The target was a putative PIN family toxin from a toxin-antitoxin system of a Candidatus Woesearchaeota archaeon, or possibly one domain of it: MIRVVVDTTTLVSAIGWKDSKPRMILDRCVNGELHLLQSPESFSELKEVLERKKFSFIDSLLREEFLALLDALAVWVIPKTPIELCRDKDDNKFLSLAVDGGADCIISSDNGLLSVGNVNNIAIINPDAFLTKFPHEPNKKL

The starting design was a 64-residue minibinder: MRLNSAGLRPELRAREVGDERIFDVHVELDGEVFDITIIRPRSDVSFSRLDAVMEAIREARRLQ

Modelled complex:
Amino acid sequence: MIRVVVDTTTLVSAIGWKDSKPRMILDRCVNGELHLLQSPESFSELKEVLERKKFSFIDSLLREEFLALLDALAVWVIPKTPIELCRDKDDNKFLSLAVDGGADCIISSDNGLLSVGNVNNIAIINPDAFLTKFPHEPNKKL
Amino acid sequence: MRLNSAGLRPELRAREVGDERIFDVHVELDGEVFDITIIRPRSDVSFSRLDAVMEAIREARRLQ
């Protein structure tokens, strides 16, 4: 089973845009094909970001349901390995989560994360690259 | 910190019958279990498994 870390911007895209590649990835998490890794720090960032004005087009009830879904769906990790490779220090939490969670990859649209390339042989790739590398079954609409 | 059981544990089975997509969602919310069926036309290609689970969570909360 593929274990993935998904950065905050990609998760927001998954809830905000139904025809997006991030949505396709999250559908595969719901289907049980992928295990979504989560930490308290990364979950807290998602909650904060979803409250920002530019995402006010996302209904507040929908945001709460999404957070409840992710809380229930995720494999929770408390990272203990500090990693400082990103220029934006706030992005380092995804690296620590991936390393201590045993991630197979990190899925991100953030150039700061993507420019790191990999950490401990864990690839950091965008949603399109992930879907190409790990194609889903056509009849499951994932 | 929330552990692996926050009172929600959705399990979903999807199937197609004729022109319909049927999502059977098992939701465990605050120790209470709900079995909710979401039915959509097959032509609604934008309705995903994630949408079905989120609607099931909404319905489960309404029934509490």
């Amino acid at each position: 089973m593929i274990r993935v870390v998904v950065d905050t911007t990609t998760l927001v895209s998954a809830i905000g845009w139904k025809d997006s590649k991030p949505r396709m990835i999250l559908d595969r998490c719901v289907n049980g094909e992928l295990h979504l890794l989560q930490s308290p720090e990364s979950f807290s960032e998602l909650k904060e970001v979803l409250e920002r004005k530019k995402f006010s087009f996302i209904d507040s009830l929908l945001r709460e349901e999404f957070l409840a879904l992710l809380d229930a769906l995720a494999v929770w990790v408390i990272p203990k390995t500090p990693i400082e490779l990103c220029r934006d220090k706030d992005d380092n939490k995804f690296l620590s989560l991936a390393v201590d969670g045993g991630a197979d990859c990190i899925i991100s649209s953030d150039n700061g994360l993507l420019s790191v390339g990999n950490v401990n042989n864990i690839a950091i790739i965008n949603p399109d690259a992930f879907l190409t590398k790990f194609p889903h079954e056509p009849n499951k609409k994932l | 910190m929330r552990l692996n059981s926050a009172g929600l544990r959705p399990e979903l089975r999807a199937r197609e019958v004729g022109d319909e997509r049927i999502f059977d969602v098992h939701v465990e919310l605050d120790g209470e279990v709900f079995d909710i069926t979401i039915i959509r036309p097959r032509s609604d290609v934008s309705f995903s498994r994630l949408d079905a689970v989120m609607e099931a969570i909404r319905e489960a909360r309404r029934l509490q």

The site lay mostly on the target's helices, around Arg23 to Asn31 and Leu61 to Leu73, with Ile15 and the loop residues Lys18, Asp19 and Asp59 alongside. All structures and changes in binding described here were computed, and none was confirmed by measurement. The starting design, which served as the first lead, could not be placed on the target with confidence.

Taken together, Leu12Val and Ser46Arg were predicted to make the binder hold the target more tightly. A definite pose emerged, in which Val12, on the binder's first strand, grazed the target's Val30, and the loop residue Arg46 formed a salt bridge with the target's Asp19. Arginine has the reach and charge that serine lacks, though either replacement could have been responsible. Both were kept.

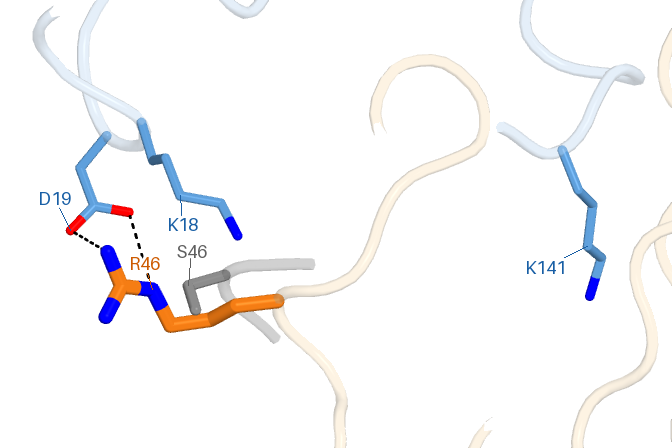
Ser46Arg near the target's Lys18, Asp19 and Lys141, with the old side chain in gray, the new one in orange and target residues in blue. These views use one predicted model apiece and draw its polar contacts as dashes; the text counts only contacts that most of the models share.

With Pro10Val and Arg58Tyr, predicted affinity was lower than that of the current lead. The binder's Pro10 had rested against the target's Ala72 and Leu73, while Arg58, on the binder's helix, had paired with the target's Glu65. Tyrosine cannot make that salt bridge, but the mutant had no reliable pose to show which loss mattered.

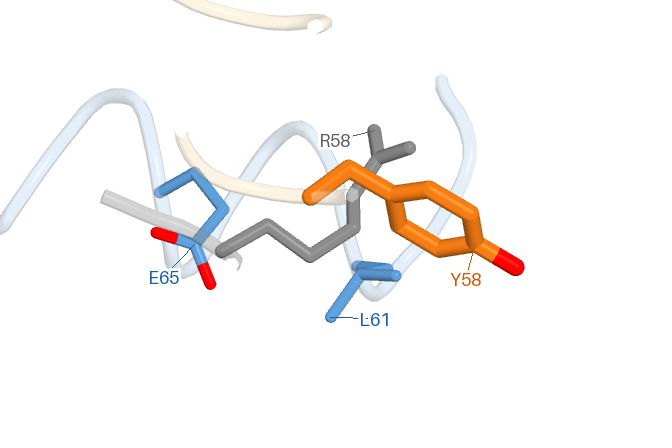
Arg58Tyr beside the target's Leu61 and Glu65.

The mutant carrying Leu8Phe and Leu50Glu was computed to be strongly affinity-reducing, and its pose became uncertain. The binder's Leu8 had only brushed the target's Ala72, but Leu50 had nestled among the target's Arg23, Leu26, Val30 and Leu69. Burying a carboxylate in such greasy surroundings was a plausible cost, although it was not tested separately.

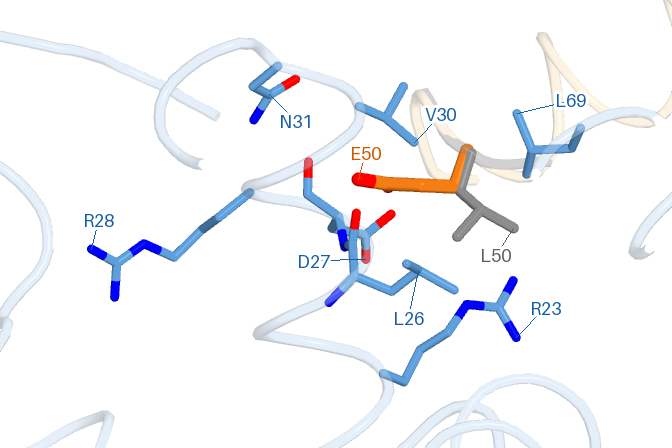
Leu50Glu, with the mutant laid onto the earlier pose, near the target's Arg23, Leu26, Asp27, Val30 and Leu69.

For Arg9Gln with Met54His, predicted binding went down sharply, again leaving no dependable pose. The binder's Arg9 had hydrogen-bonded to the backbone of the target's Cys29 and touched Leu73. Its Met54 had lain among the target's Ile15, Leu62, Glu65, Phe66 and Leu69, a largely hydrophobic patch that may suit a polar ring poorly. Either replacement might have done the damage.

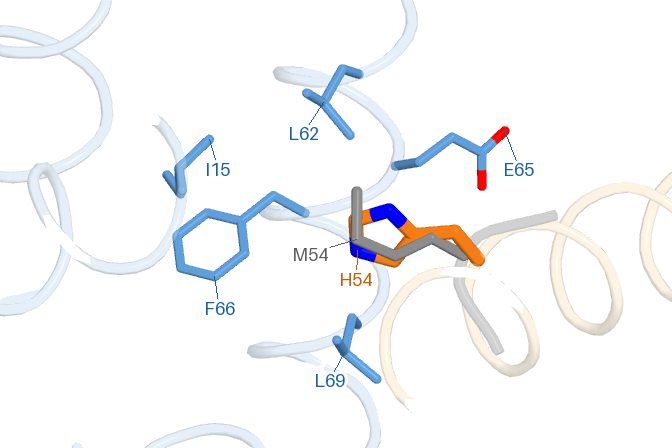
Met54His among the target's Ile15, Leu62, Glu65, Phe66 and Leu69.

Next came Ser48Asn, which gave a tighter predicted binder and became the current lead. In the loop before the binder's helix, serine had hydrogen-bonded to the target's Asp27. Asparagine leaned against that residue instead, and the backbone of the binder's Arg49 gained a hydrogen bond to it. Better seating of the helix's start may have outweighed some hydrophobic contact lost by the binder's Leu50 and Met54.

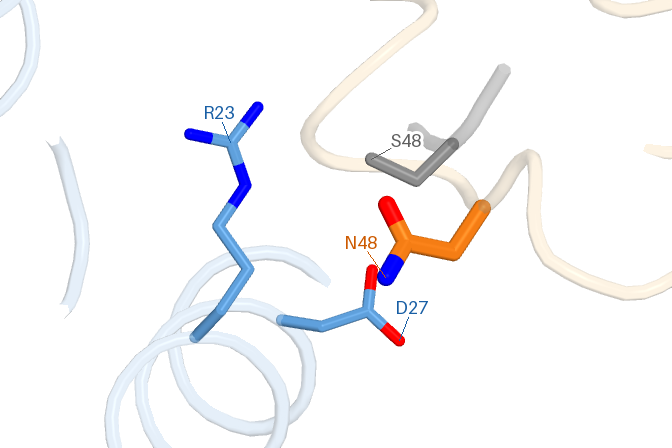
Ser48Asn beside the target's Arg23 and Asp27.

With Arg9Phe, modelled binding deteriorated greatly. The hydrogen bond to the backbone of the target's Cys29 disappeared, and the ring only skimmed the target's Ala72 and Leu73. The pose also shifted, and the binder's Arg49 and Leu50 lost their backbone hydrogen bonds to the target's Asp27, which perhaps mattered more than the local change.

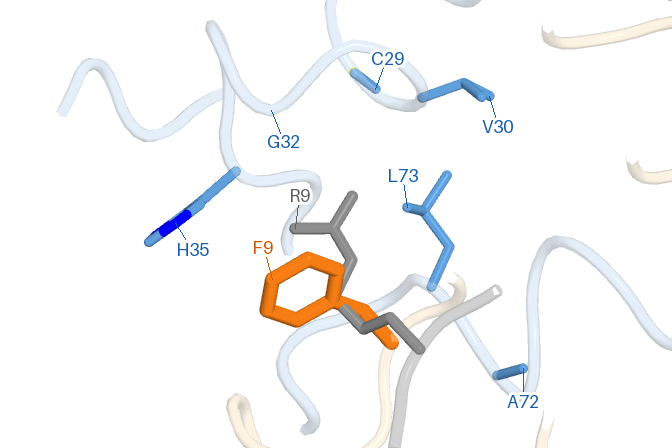
Arg9Phe near the target's Cys29, Val30, Ala72 and Leu73.

The mutant combining Asn48Gln and Arg58Lys was expected to bind far less tightly than the current lead. The binder's Gln48 still touched the target's Asp27, but Leu50 no longer lay against it. Lys58 stayed beside the target's Glu65 without arginine's salt bridges to Asp59 and Glu65. Both ends of the helical contact changed, so neither replacement could be singled out.

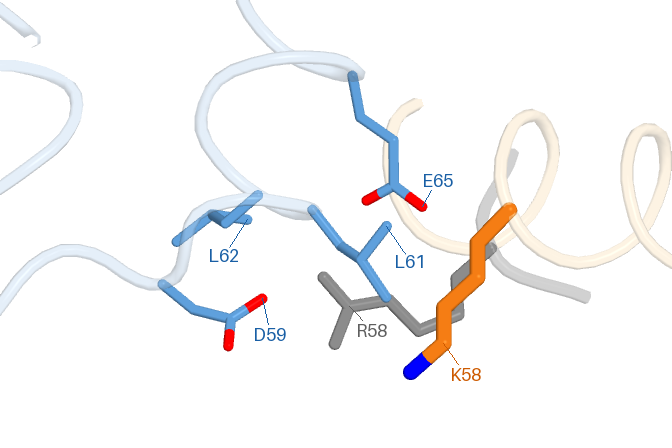
Arg58Lys near the target's Asp59, Leu61, Leu62 and Glu65.

Predicted affinity was higher with Pro10Phe and Arg49His, and both were carried forward. Where proline had reached only the target's Ala72, phenylalanine covered Leu69, Ala72 and Leu73. The binder's His49 kept the backbone hydrogen bond to the target's Asp27, added a side-chain one, and lay against Asn31. The pose shifted, drawing the binder's Leu8 and Val12 onto the target, seemingly a closer fit for the whole strand. Arg9 lost its bond to the target's Cys29, which was therefore dispensable in this pose.

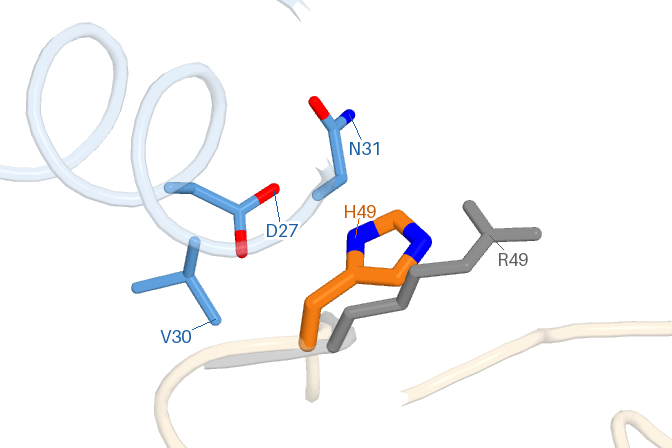
Arg49His beside the target's Asp27, Val30 and Asn31.

Arg2Asp came out as roughly affinity-neutral in the prediction and was not kept. This loop position in the binder had made no lasting contact, and aspartate found a salt bridge with the target's Lys47. An exposed ion pair near a flexible chain end may be worth little in competition with water.

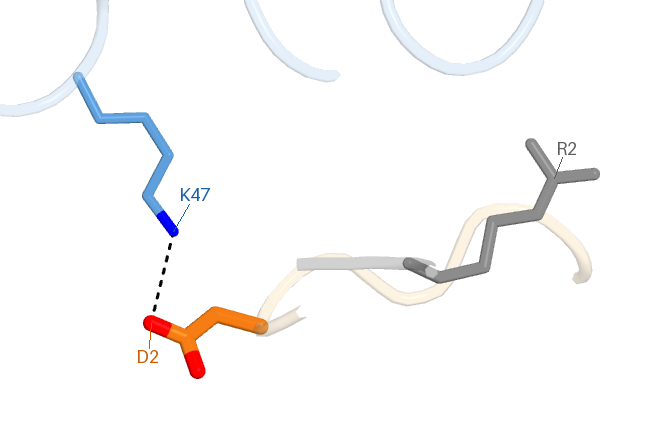
Arg2Asp near the target's Lys47, with the old binder laid onto the new pose.

For Leu3Val, computed binding more or less stayed put, as did the current lead. Leucine had made no consistent contact, and valine merely grazed the target's Asp71, suggesting that this end of the binder contributed little.

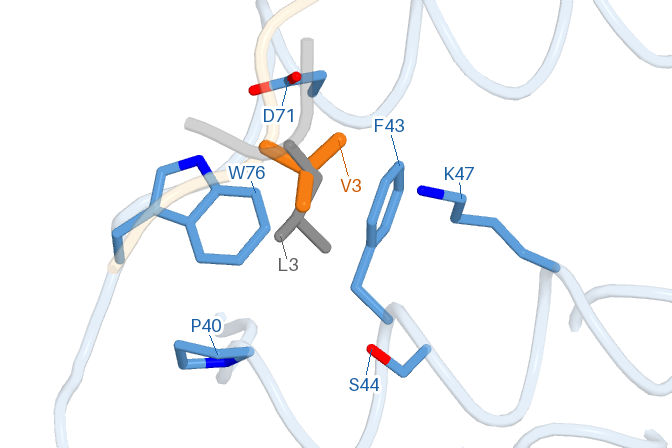
Leu3Val near the target's Phe43, Lys47, Asp71 and Trp76.

Then came Leu8Tyr with His49Arg, which made a much looser predicted binder. Leucine had spanned the target's Ala68 and Ala72, whereas the bulkier tyrosine met only Ala68. Arginine traded histidine's side-chain hydrogen bond to the target's Asp27 for one to Asn31, and the binder's Val12 and Val53 left the target's Val30. The result was consistent with His49 being useful, but did not isolate it.

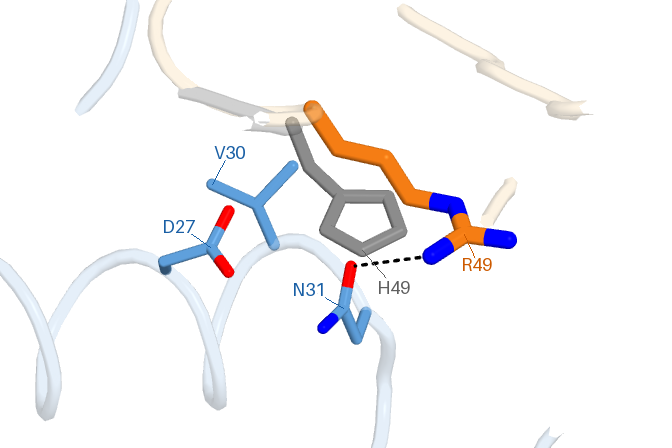
His49Arg beside the target's Asp27, Val30 and Asn31.

With Asp51Leu and Met54Ile, predicted binding deteriorated. The binder's Asp51 had formed salt bridges with the target's Lys18 and Arg23, and leucine managed only a light touch on Arg23. Isoleucine retained the target's Leu62 but gave up methionine's contacts with Glu65, Phe66 and Leu69. Lost charge pairing and the poorer reach of a beta-branched side chain could both have contributed.

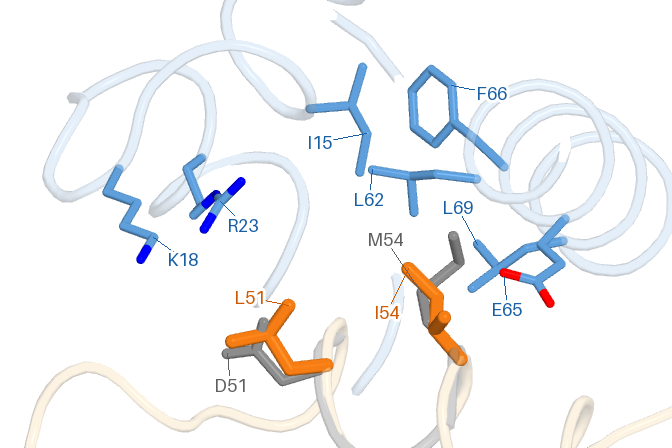
Met54Ile and Asp51Leu near the target's Lys18, Arg23, Leu62, Glu65, Phe66 and Leu69.

Taken alone, Arg58Lys was expected to bind about as tightly as the current lead, and arginine stayed. Lysine lost hold of the target's Glu65, but the binder's Arg61 took over the salt bridge, possibly compensating. This cast suspicion on Asn48Gln in the earlier pairing, although the lead had changed since then.

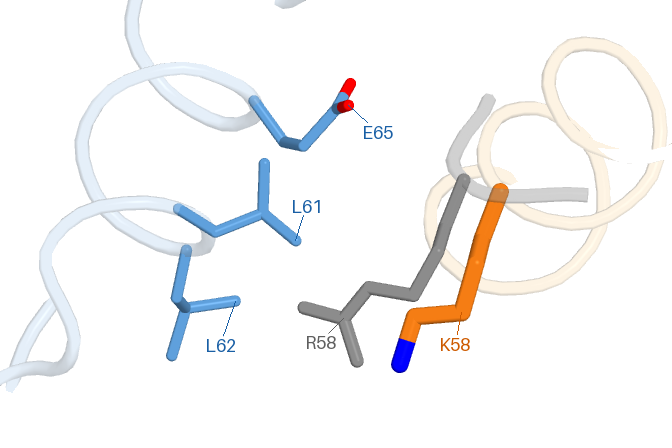
Arg58Lys beside the target's Leu61, Leu62 and Glu65.

With Phe10Ile and Asn48His, modelled affinity was far lower. Isoleucine scarcely reached the target's Leu69 and abandoned Ala72 and Leu73, while histidine touched the target's Asp27 as asparagine had. The binder's Leu50 and Met54 also lost some hydrophobic contact. Removing the broad ring was the more visible change, but a cost from His48 could not be excluded.

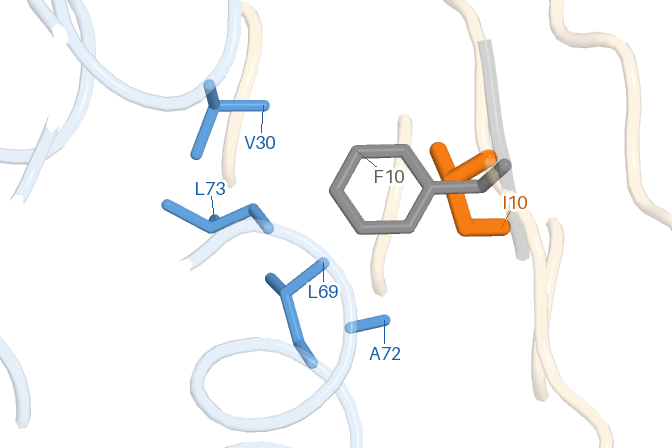
Phe10Ile near the target's Val30, Leu69, Ala72 and Leu73.

Leu8Gln fell into the affinity-reducing class in the prediction. Glutamine left the target's Ala68 and Ala72 to lie against Leu73 and hydrogen-bond to its backbone. The pose moved, separating the binder's Phe10 from the target's Leu69 and breaking the side-chain bond between His49 and the target's Asp27. The new polar contact apparently did not repay that disruption.

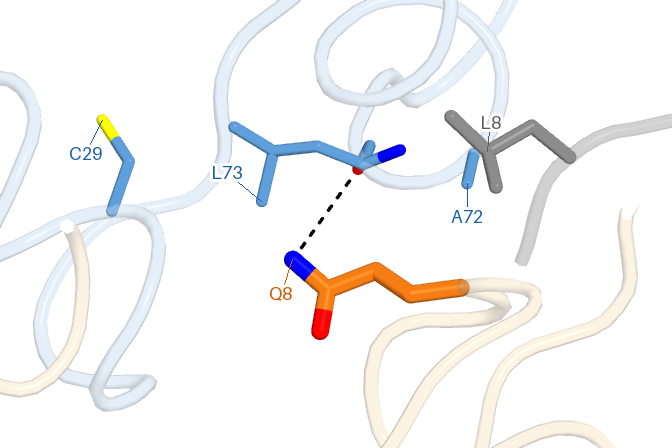
Leu8Gln near the target's Cys29, Ala72 and Leu73, with the old binder laid onto the new pose.

For Met54Leu, predicted binding went up, and this mutant became the current lead. Leucine kept methionine's contacts with the target's Leu62, Glu65 and Leu69 but not Phe66, and the binder's Arg58 gained a salt bridge with the target's Asp59. The contacts did not fully explain the gain. Leucine is less flexible than methionine and more comfortable in a helix than isoleucine, which may have helped.

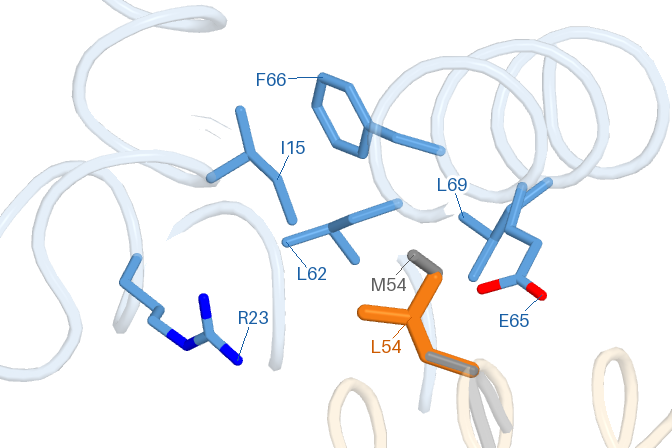
Met54Leu among the target's Ile15, Leu62, Glu65, Phe66 and Leu69.

Phe10Glu produced a looser predicted binder than the current lead. Glutamate touched the target's Leu69 but left Ala72 and Leu73 uncovered, and the binder's Leu50 slipped off Leu69. As a lone replacement, it supported the idea that this nonpolar surface preferred a broad hydrophobic side chain to a charge.

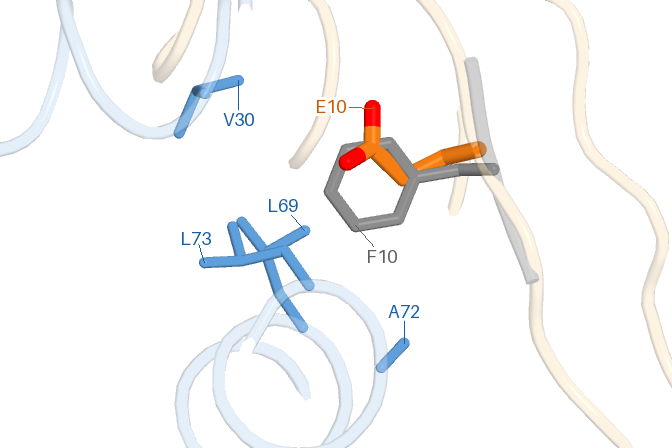
Phe10Glu near the target's Val30, Leu69, Ala72 and Leu73.

With Ile57His, computed binding persisted almost unchanged, and isoleucine was retained. It had rested on the target's Glu65 and Leu69, whereas histidine just brushed Ala68. The binder's Leu54 and Arg58 also lost contacts, while Phe10 gained the target's Val30. Why these losses cost so little was unclear.

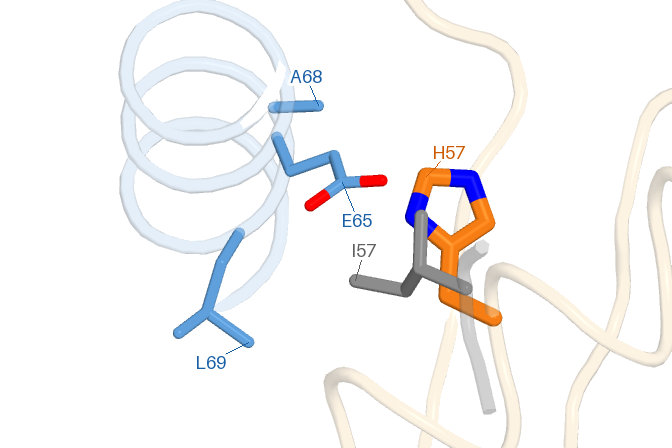
Ile57His beside the target's Glu65, Ala68 and Leu69.

The Thr37Val mutant was expected to bind about as tightly as the current lead and was set aside. Neither side chain, on the binder's third strand, made a persistent contact with the target. A new touch between the binder's Ser5 and the target's Ala68 seemed to add little.

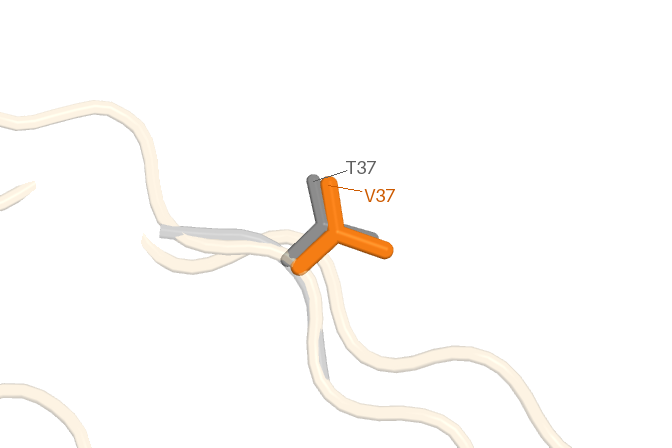
Thr37Val, with no target residue close enough to be drawn.

The best design overall was the Met54Leu mutant, which also carried Pro10Phe, Leu12Val, Ser46Arg, Ser48Asn and Arg49His. It had a confidently modelled interface and was predicted to bind far better than the starting design: MRLNSAGLRFEVRAREVGDERIFDVHVELDGEVFDITIIRPRSDVRFNHLDAVLEAIREARRLQ

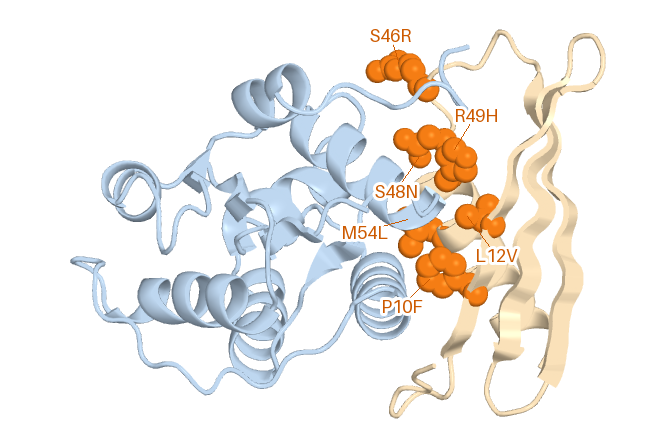
The final complex, with the target in pale blue, the binder in pale orange and side chains that differ from the start as orange spheres.

The predictions favored a binder that covered the target's hydrophobic surface with both a helix and a strand. From the helix, Leu50, Val53 and Leu54 met the target's Leu26, Val30, Leu62 and Leu69, with leucine the best side chain tried at position 54. From the strand, leucine at 8 lay over the target's Ala68 and Ala72, a broad ring at 10 covered Leu69 to Leu73, and valine at 12 met Val30.

Around that core, the favored design placed Asn48, His49 and the backbone at the start of its helix against the target's Asp27. It also matched charges, pairing Arg46 with the target's Asp19, Asp51 with Lys18 and Arg23, and Arg58 with Asp59 and Glu65, although lysine was tolerated at 58. Binder positions 2, 3, 37 and 57 were indifferent to the replacements tried.

The predictions argued most directly against glutamine at binder position 8, phenylalanine at 9 and glutamate at 10. Less certainly, because these were tested only in pairs, they disfavored aromatic rings at 8, beta-branched side chains at 10 or 54, residues larger than asparagine at 48, polar groups at 50 or 54, and removal of the charge at 51.